The target was a segment of a LysR-family transcriptional regulator from Gammaproteobacteria. The site was mostly helical, with a short strand and adjoining loops, and its surface mixed charged, polar and aliphatic side chains.

Target sequence: MDQLRAIKYFSKVVETGSFTKAANAFKVPPSSLSRRVSDLEKSLGATLLKRSTRIVKLTEVGQVYYDDMQQVLDQIEQSKETVRSYQTTPMGRLRISSMVGFGEKNTATTVG

The starting binder was an antibody Fv: VH: EVQLQQSGPVLVKPGASVKISCKASGYGFYNSVTHWVRQSNGKSLEWIGRISASDGDTSYKHNFKDKASLTVDKSSSTAYMELHSLTSEDSAVYYCARLLNFYWGQGTTLTVSS VL: QAVVTQESALTTSPGETVTLTCRSSTGAITDAHYVNWVQEKPDHLFTGLIAGTTIRNPGVPARFSGSLIGDKAALTITGAQTEDEAIYFCALRLEDRWVFGGGTKLTVL

Predicted starting complex, target first:
């Protein structure tokens, strides 16, 4: 199971309140998006979304998971930007200047 | 700790534009949805619009479609609202909020004075 | 278009249970409206209490609960306290837009 993709799908369903709108945002069939979210729930052993024919609602654990996953997705994107900066930076090990609230808060003297 | 920090109060003349910032800290930004709301004369709240940080997708209340422009800067974890062609009727306190995550900024007071 | 109506004011006493309601001009409120409840304290201090009709924000006291009652959304404060004196707004998600109610001023005497 592509767990990252399933987390993104789940997050978009929460954001839009609709499996159909979320599926349109990713340009996939609604049934495919719904299946991947269900597979995510099975892998976690928890129901994140209560579904009826007309209603999509977060469960209590679903809200906690959503909040946590926004931070995880943010970290993944920040890590990608760090990797990309190594493609353009001669000194690839000097990268502390942009990390706010993580680790040391030193101003890197060589980045200036 | 405050998780949404807005820019300070603004006093401008009619016809001006202003850009209000909303910096997120201690919370994920990349896939967040920032909503903007105003409160006029300490009364009702009016939803202005929202922006999805992941793709920059926006939605506006009809009467704000030409008044407000929402943007994000992922590198600084900051959402922006620019307000155009200001009149005294735009004087209000403006908030950014994460309506799906319970968080509100502290508000930015905008005063449009002739 | 859609109008969201709340009681303008309610008065309660410490220890009492009080229920604030939220009503939509477009029909019954359901879980699809993703109802939020927000508290405003003096100096424009806004705190999100409830999202998705029933989900309490971590750190919000357990005396606050959200529900649907008939066609309305409700915020119930079980055992009100003096610090609960505030203005309470509900907000509904209508498709890709949000509509706020006019707010209820709760006085705790």
């Amino acid at each position: 199971m592509d767990q990252l993709r399933a987390i993104k799908y789940f997050s978009k369903v929460v954001e839009t309140g609709s499996f159909t709108k979320a599926a349109n945002a990713f340009k996939v069939p609604p049934s495919s998006l719904s299946r991947r979210v269900s597979d995510l729930e099975k892998s976690l052993g928890a129901t994140l979304l209560k579904r009826s024919t007309r209603i999509v609602k977060l469960t209590e654990v679903g809200q906690v998971y959503y909040d946590d996953m926004q931070q995880v997705l943010d970290q993944i994107e920040q890590s990608k930007e760090t990797v990309r900066s190594y493609q353009t930076t001669p000194m690839g090990r000097l990268r502390i200047s942009s990390m706010v609230g993580f680790g040391e808060k030193n101003t890197a003297t060589t980045v200036g | 700790e405050v998780q949404l920090q807005q820019s300070g109060p603004v006093l401008v003349k009619p016809g001006a534009s202003v850009k209000i910032s909303c910096k997120a800290s201690g919370y994920g930004f990349y896939n967040s949805v920032t909503h903007w709301v105003r409160q006029s004369n300490g009364k009702s709240l009016e939803w202005i619009g929202r922006i999805s940080a992941s793709d920059g997708d926006t939605s506006y209340k009809h009467n704000f479609k030409d008044k407000a422009s929402l943007t994000v800067d992922k590198s600084s974890s900051t959402a922006y609202m620019e307000l155009h062609s200001l009149t005294s009727e735009d004087s209000a306190v403006y908030y950014c909020a994460r309506l799906l995550n319970f968080y509100w900024g502290q508000g930015t007071t905008l005063t449009v004075s002739s | 278009q859609a109008v969201v109506t709340q009681e303008s004011a309610l008065t309660t006493s410490p220890g009492e249970t009080v229920t604030l309601t939220c009503r939509s001009s477009t029909g019954a409120i359901t879980d699809a409206h993703y109802v939020n409840w927000v508290q405003e304290k003096p100096d424009h201090l806004f705190t999100g209490l409830i999202a998705g009709t029933t989900i309490r924000n971590p750190g919000v006291p357990a005396r606050f609960s959200g529900s649907l009652i008939g066609d309305k959304a409700a915020l119930t404060i079980t055992g009100a306290q003096t610090e609960d004196e505030a203005i309470y707004f509900c907000a509904l998600r209508l498709e890709d837009r949000w509509v706020f109610g006019g707010g209820t001023k709760l006085t705790v005497l």

None of these antibodies was made or assayed; all structures and binding effects were computed. Binder residues are labelled VH or VL and numbered sequentially along each chain, not by an antibody numbering scheme.

The first variant, VL Tyr34→Trp in CDR-L1, came out about level with the starting design in the prediction. Tyrosine had hydrogen-bonded to target Gln63. In a shifted pose, the larger indole lay against target Val14, Val56 and Leu58 and bonded to the Val56 backbone. The gains and losses may have cancelled, and the change was not kept.

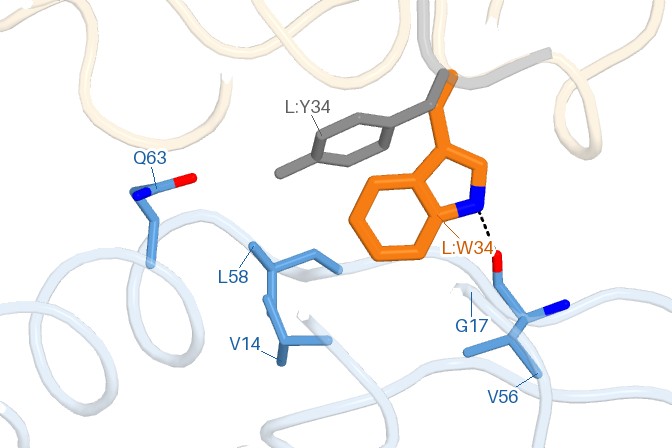
VL Tyr34→Trp near target Val14, Val56, Leu58 and Gln63, with the old side chain gray, the new one orange and target residues blue. Here and below, any dashes link polar atoms that lie close in one sampled model; the text follows the consensus of the predictions, so the two can differ.

With VH Phe29→Leu in CDR-H1, predicted affinity was higher. Phenylalanine had made a backbone hydrogen bond to target Asp74, whereas leucine only grazed that residue, so the local contacts did not explain the gain. The pose shifted, however, and VL Ile55 reached target Thr59; the smaller side chain may have let the Fv settle differently. This variant became the parent sequence, the best design so far and the basis for further changes.

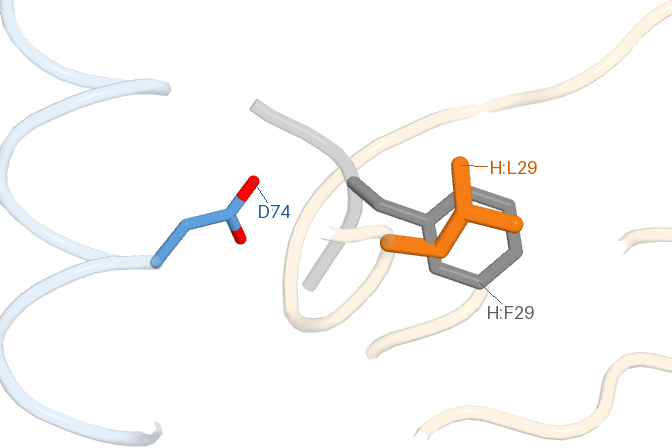
VH Phe29→Leu beside target Asp74.

VL Arg93→Gln in CDR-L3 was predicted to diminish binding. Arginine had hydrogen-bonded to the backbone of target Val14 and Glu15, a role suited to its long reach and donor-rich guanidinium group. The shorter, neutral glutamine probably could not replace those bonds, although its model was too uncertain to show this. Arginine stayed.

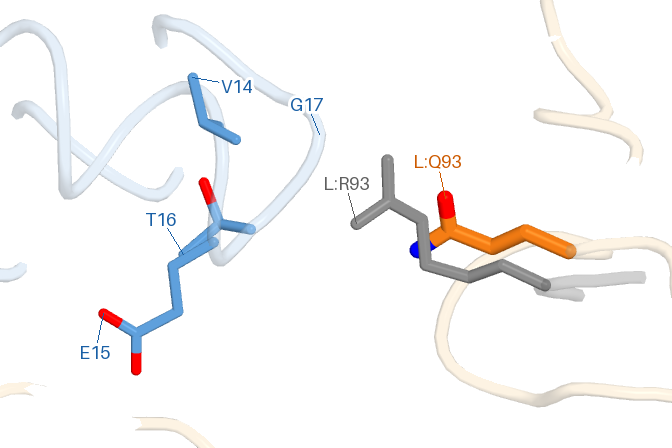
VL Arg93→Gln with target Val14, Glu15, Thr16 and Gly17.

In CDR-H1, VH Tyr27→Arg was predicted to be tolerated, with no clear gain. The tyrosine ring had rested against target Gln70, Gln71 and Asp74. Arginine instead lay against target Gln75 and hydrogen-bonded to it, while VL Ile55 lost touch with target Thr59. The exchange appeared roughly even, and the parent sequence was retained.

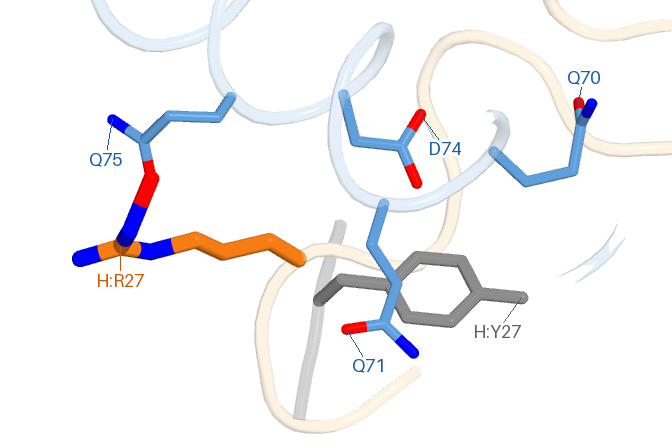
VH Tyr27→Arg with target Gln70, Gln71, Asp74 and Gln75.

VH Tyr30→Glu, in the same loop, was predicted to be severely damaging. Tyrosine had made a backbone hydrogen bond to target Asp74 and covered Asp74, Glu77, Gln78 and Glu81 along a helix. The variant could not be placed reliably on the target. Repulsion between the new carboxylate and this acidic patch was the likely cause, and the change was dropped.

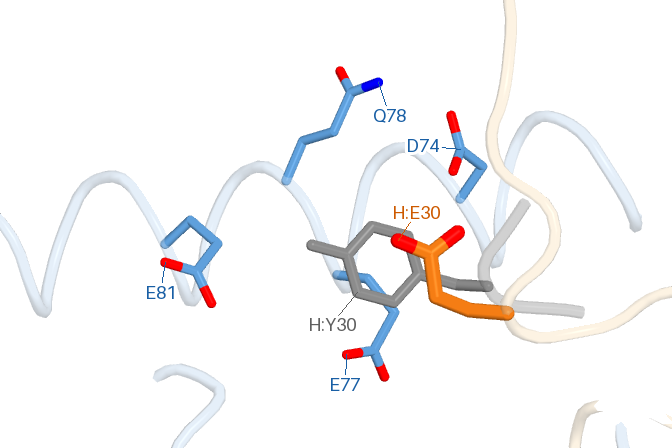
VH Tyr30→Glu with target Asp74, Glu77, Gln78 and Glu81.

The CDR-L1 change VL Asp31→Val came out behind in the prediction. Aspartate had sat against target Lys57 and formed a salt bridge with it. With valine, no dependable binding arrangement emerged, plausibly because a nonpolar side chain offered the lysine no countercharge. Aspartate was kept.

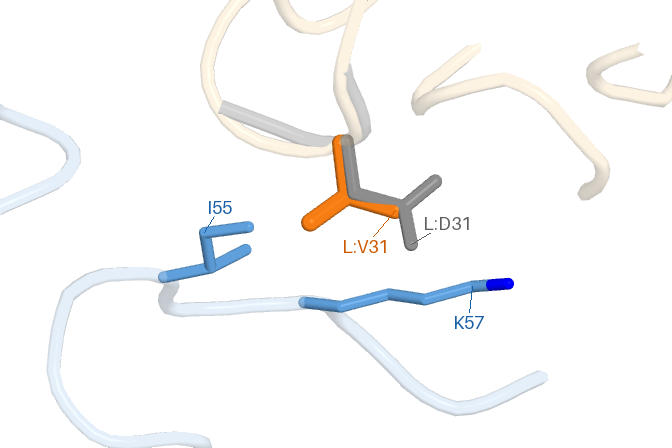
VL Asp31→Val near target Ile55 and Lys57, with the variant superimposed on the earlier design's pose.

For VL Ile55→Glu in CDR-L2, predicted affinity was lower. Isoleucine had fitted against target Thr59, Glu60 and Gln63. Glutamate still touched Glu60, but brought a negative charge close to it, which was probably unfavorable. Contacts also disappeared between VH Phe102 and target Gln63, VL Thr54 and target Lys57, and VL Arg93 and the target Glu15 backbone. The variant was set aside.

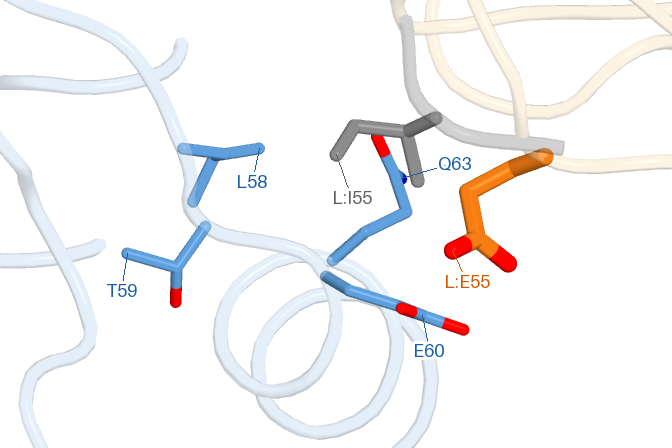
VL Ile55→Glu with target Leu58, Thr59, Glu60 and Gln63.

At the same position, VL Ile55→Asp was predicted to be harmful as well. The shorter acid gave up isoleucine's packing and scarcely reached target Gln63. VL Asp96 gained contact with target Lys21, but VH Phe102 again left target Gln63 and VL Arg93 lost its bond to target Glu15. Together, the acidic variants suggested that lost nonpolar packing mattered beyond any direct repulsion. Isoleucine remained.

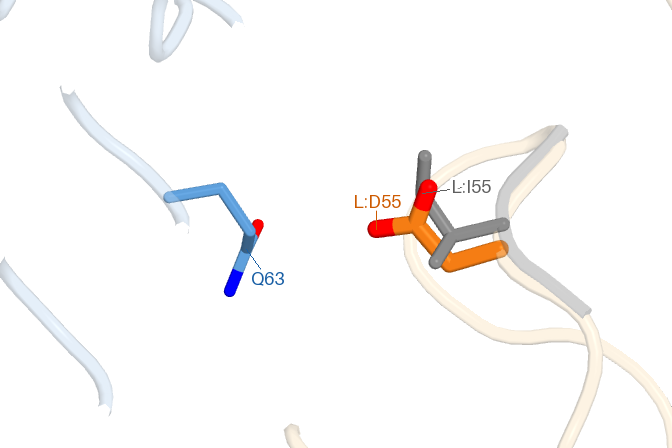
VL Ile55→Asp near target Gln63, with the old binder superimposed on the new pose.

VH Tyr30→Phe was predicted to be harmless but no improvement. Phenylalanine preserved both the backbone hydrogen bond to target Asp74 and the contacts with target Asp74, Glu77, Gln78 and Glu81. The tyrosine hydroxyl therefore seemed to contribute little, and the parent sequence stood.

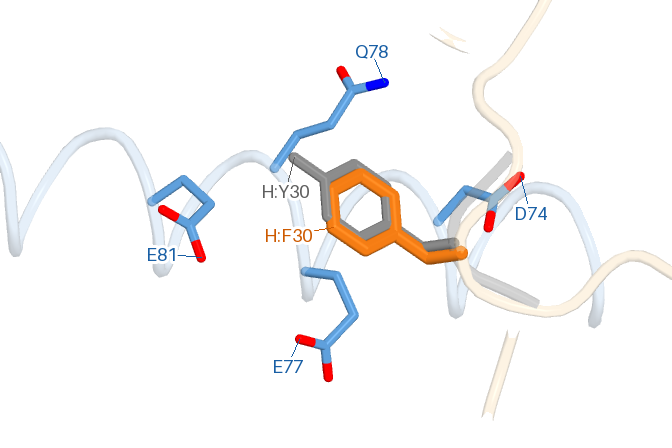
VH Tyr30→Phe alongside target Asp74, Glu77, Gln78 and Glu81.

In CDR-H3, VH Phe102→Ile left predicted affinity about the same. The ring had leaned on target Gln63, while isoleucine found no consistent partner. The bond from VL Thr54 to target Lys57 and the contact of VL Ile55 with target Thr59 also vanished. These interactions appeared to carry little weight, but the change was not adopted.

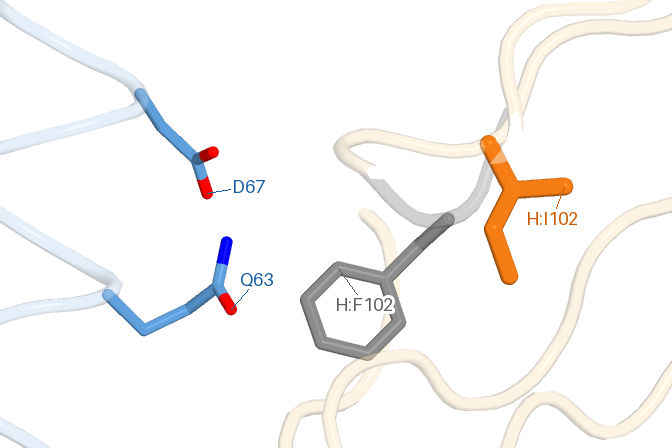
VH Phe102→Ile with target Gln63 and Asp67.

VH Asn31→Tyr in CDR-H1 was predicted to boost binding. Asparagine had touched target Leu73 and made a backbone hydrogen bond to Asp74. Tyrosine spread across target Lys8, Leu73 and Glu77. A broad ring can cover both a leucine and the aliphatic stems of charged residues, which presumably outweighed the loss of the VL Thr54 bond to target Lys57 and the VL Ile55 contact with target Thr59. The change entered the parent sequence.

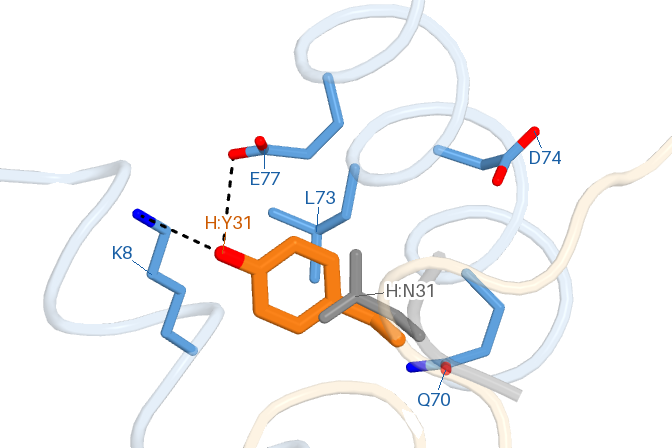
VH Asn31→Tyr among target Lys8, Gln70, Leu73, Asp74 and Glu77.

VH Leu100→Ile in CDR-H3 came out neither ahead nor behind in the prediction. Both isomers made a backbone hydrogen bond to target Gln63, and isoleucine added packing against target Val14 and Tyr66. VL Asp31 and VL Tyr34 gained contact with target Ile55 and Lys57, respectively. However, hydrogen bonds from VL Tyr34 to target Gln63 and from VL Arg93 to target Glu15 were lost, perhaps offsetting the packing. Leucine was retained.

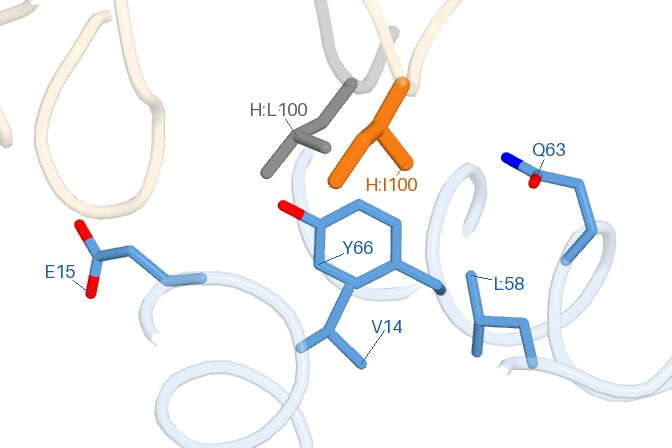
VH Leu100→Ile with target Val14, Glu15, Leu58, Gln63 and Tyr66.

The CDR-H1 change VH Tyr30→Arg was predicted to be advantageous. Arginine kept tyrosine's backbone hydrogen bond to target Asp74 and its packing against Glu77 and Gln78, and added salt bridges to target Asp74 and Glu81. Charge complementarity offered a consistent reading of this position: the neutral rings were interchangeable, an acid was strongly disfavored, and a long basic side chain was preferred. Arginine was carried forward.

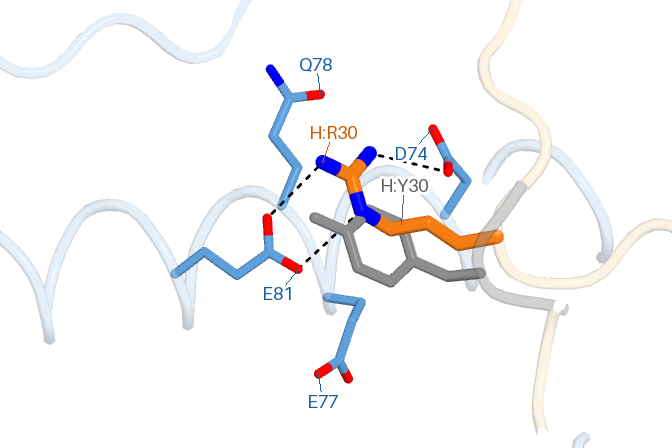
VH Tyr30→Arg beside target Asp74, Glu77, Gln78 and Glu81.

VL Tyr34→Trp, made in this updated parent sequence, was predicted to be helpful. Tyrosine had touched target Leu58 and hydrogen-bonded to Gln63. Tryptophan covered target Val14, Gly17, Val56 and Leu58 and bonded to the Val56 backbone, as suited a large ring with a hydrogen-bond donor. An unfavorable approach of VH Asp55 to target Glu15 also disappeared. Since the same change had been neutral in the starting design, the intervening CDR-H1 changes may have positioned the Fv to benefit from it. This variant became the parent sequence.

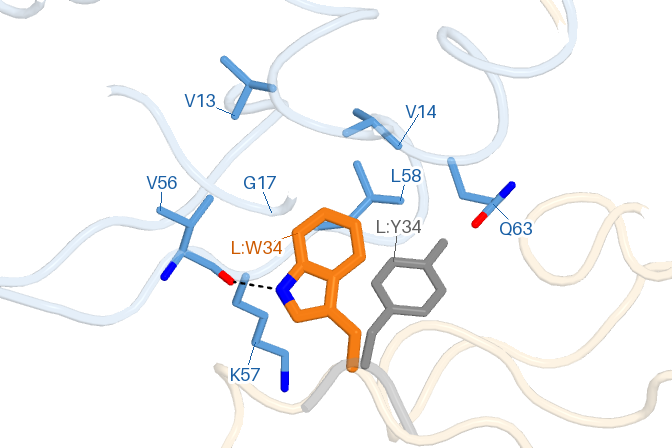
VL Tyr34→Trp among target Val14, Gly17, Val56, Leu58 and Gln63.

VH Leu100→Ile, now alongside VH Arg30 and VL Trp34, gave lower predicted affinity. Here leucine already touched target Val14 and made the backbone bond to Gln63. Isoleucine kept both and added target Tyr66, while VH Phe102 regained target Gln63 and VL Ile55 regained target Thr59. These contacts did not account for the decline. The β-branched side chain, tolerated earlier, may have fitted the altered interface less comfortably, and leucine stayed.

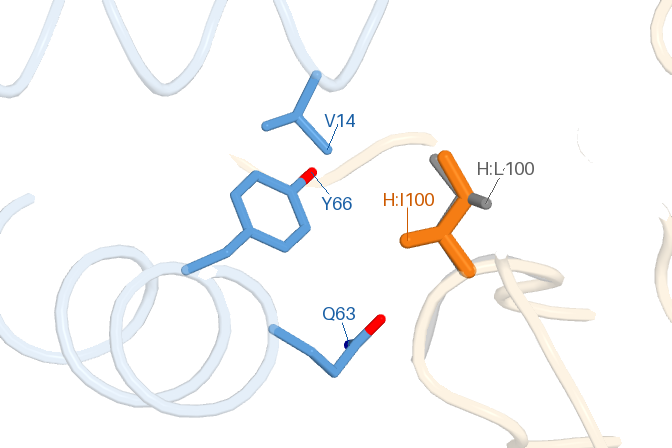
VH Leu100→Ile near target Val14, Gln63 and Tyr66.

The best design combined VH Phe29→Leu, VH Tyr30→Arg, VH Asn31→Tyr and VL Tyr34→Trp. It came out far ahead of the starting antibody in the prediction, and its interface was modelled with confidence.

Final sequence: VH: EVQLQQSGPVLVKPGASVKISCKASGYGLRYSVTHWVRQSNGKSLEWIGRISASDGDTSYKHNFKDKASLTVDKSSSTAYMELHSLTSEDSAVYYCARLLNFYWGQGTTLTVSS VL: QAVVTQESALTTSPGETVTLTCRSSTGAITDAHWVNWVQEKPDHLFTGLIAGTTIRNPGVPARFSGSLIGDKAALTITGAQTEDEAIYFCALRLEDRWVFGGGTKLTVL

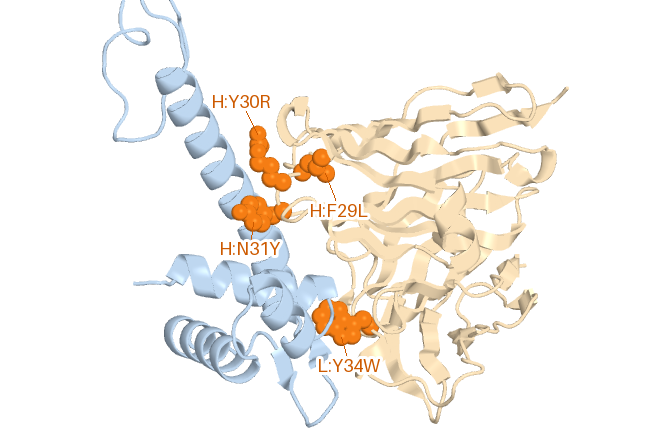
The final complex, with the target pale blue, the binder pale orange and side chains that differ from the start as orange spheres.

Against this target, the predictions favored a CDR-H1 matched to the acidic helix: a long cationic side chain at VH 30 to pair with target Asp74 and Glu81, and an aromatic ring at VH 31 over target Leu73 and Glu77. Leucine was preferred to phenylalanine at VH 29, which in the final model held target Asp74 through a backbone bond. With that loop in place, tryptophan was favored at VL 34 and leucine over isoleucine at VH 100, both on the nonpolar patch around target Val14.

The predictions also favored keeping VL Arg93 as a donor to the backbone of target Val14 and Glu15, VL Asp31 opposite target Lys57, and nonpolar VL Ile55 beside target Glu60 and Gln63. In the final model, VH Ser52, Ser54 and Asp55 engaged target Lys12, and VH Asn101 bonded to target Asp67 and Gln70, but these positions were never varied. VH 27 and VH 102 each tolerated the replacement tried. The changes to avoid, as predicted, were an acid at VH 30 or VL 55 and the loss of the charged side chains at VL 31 and VL 93.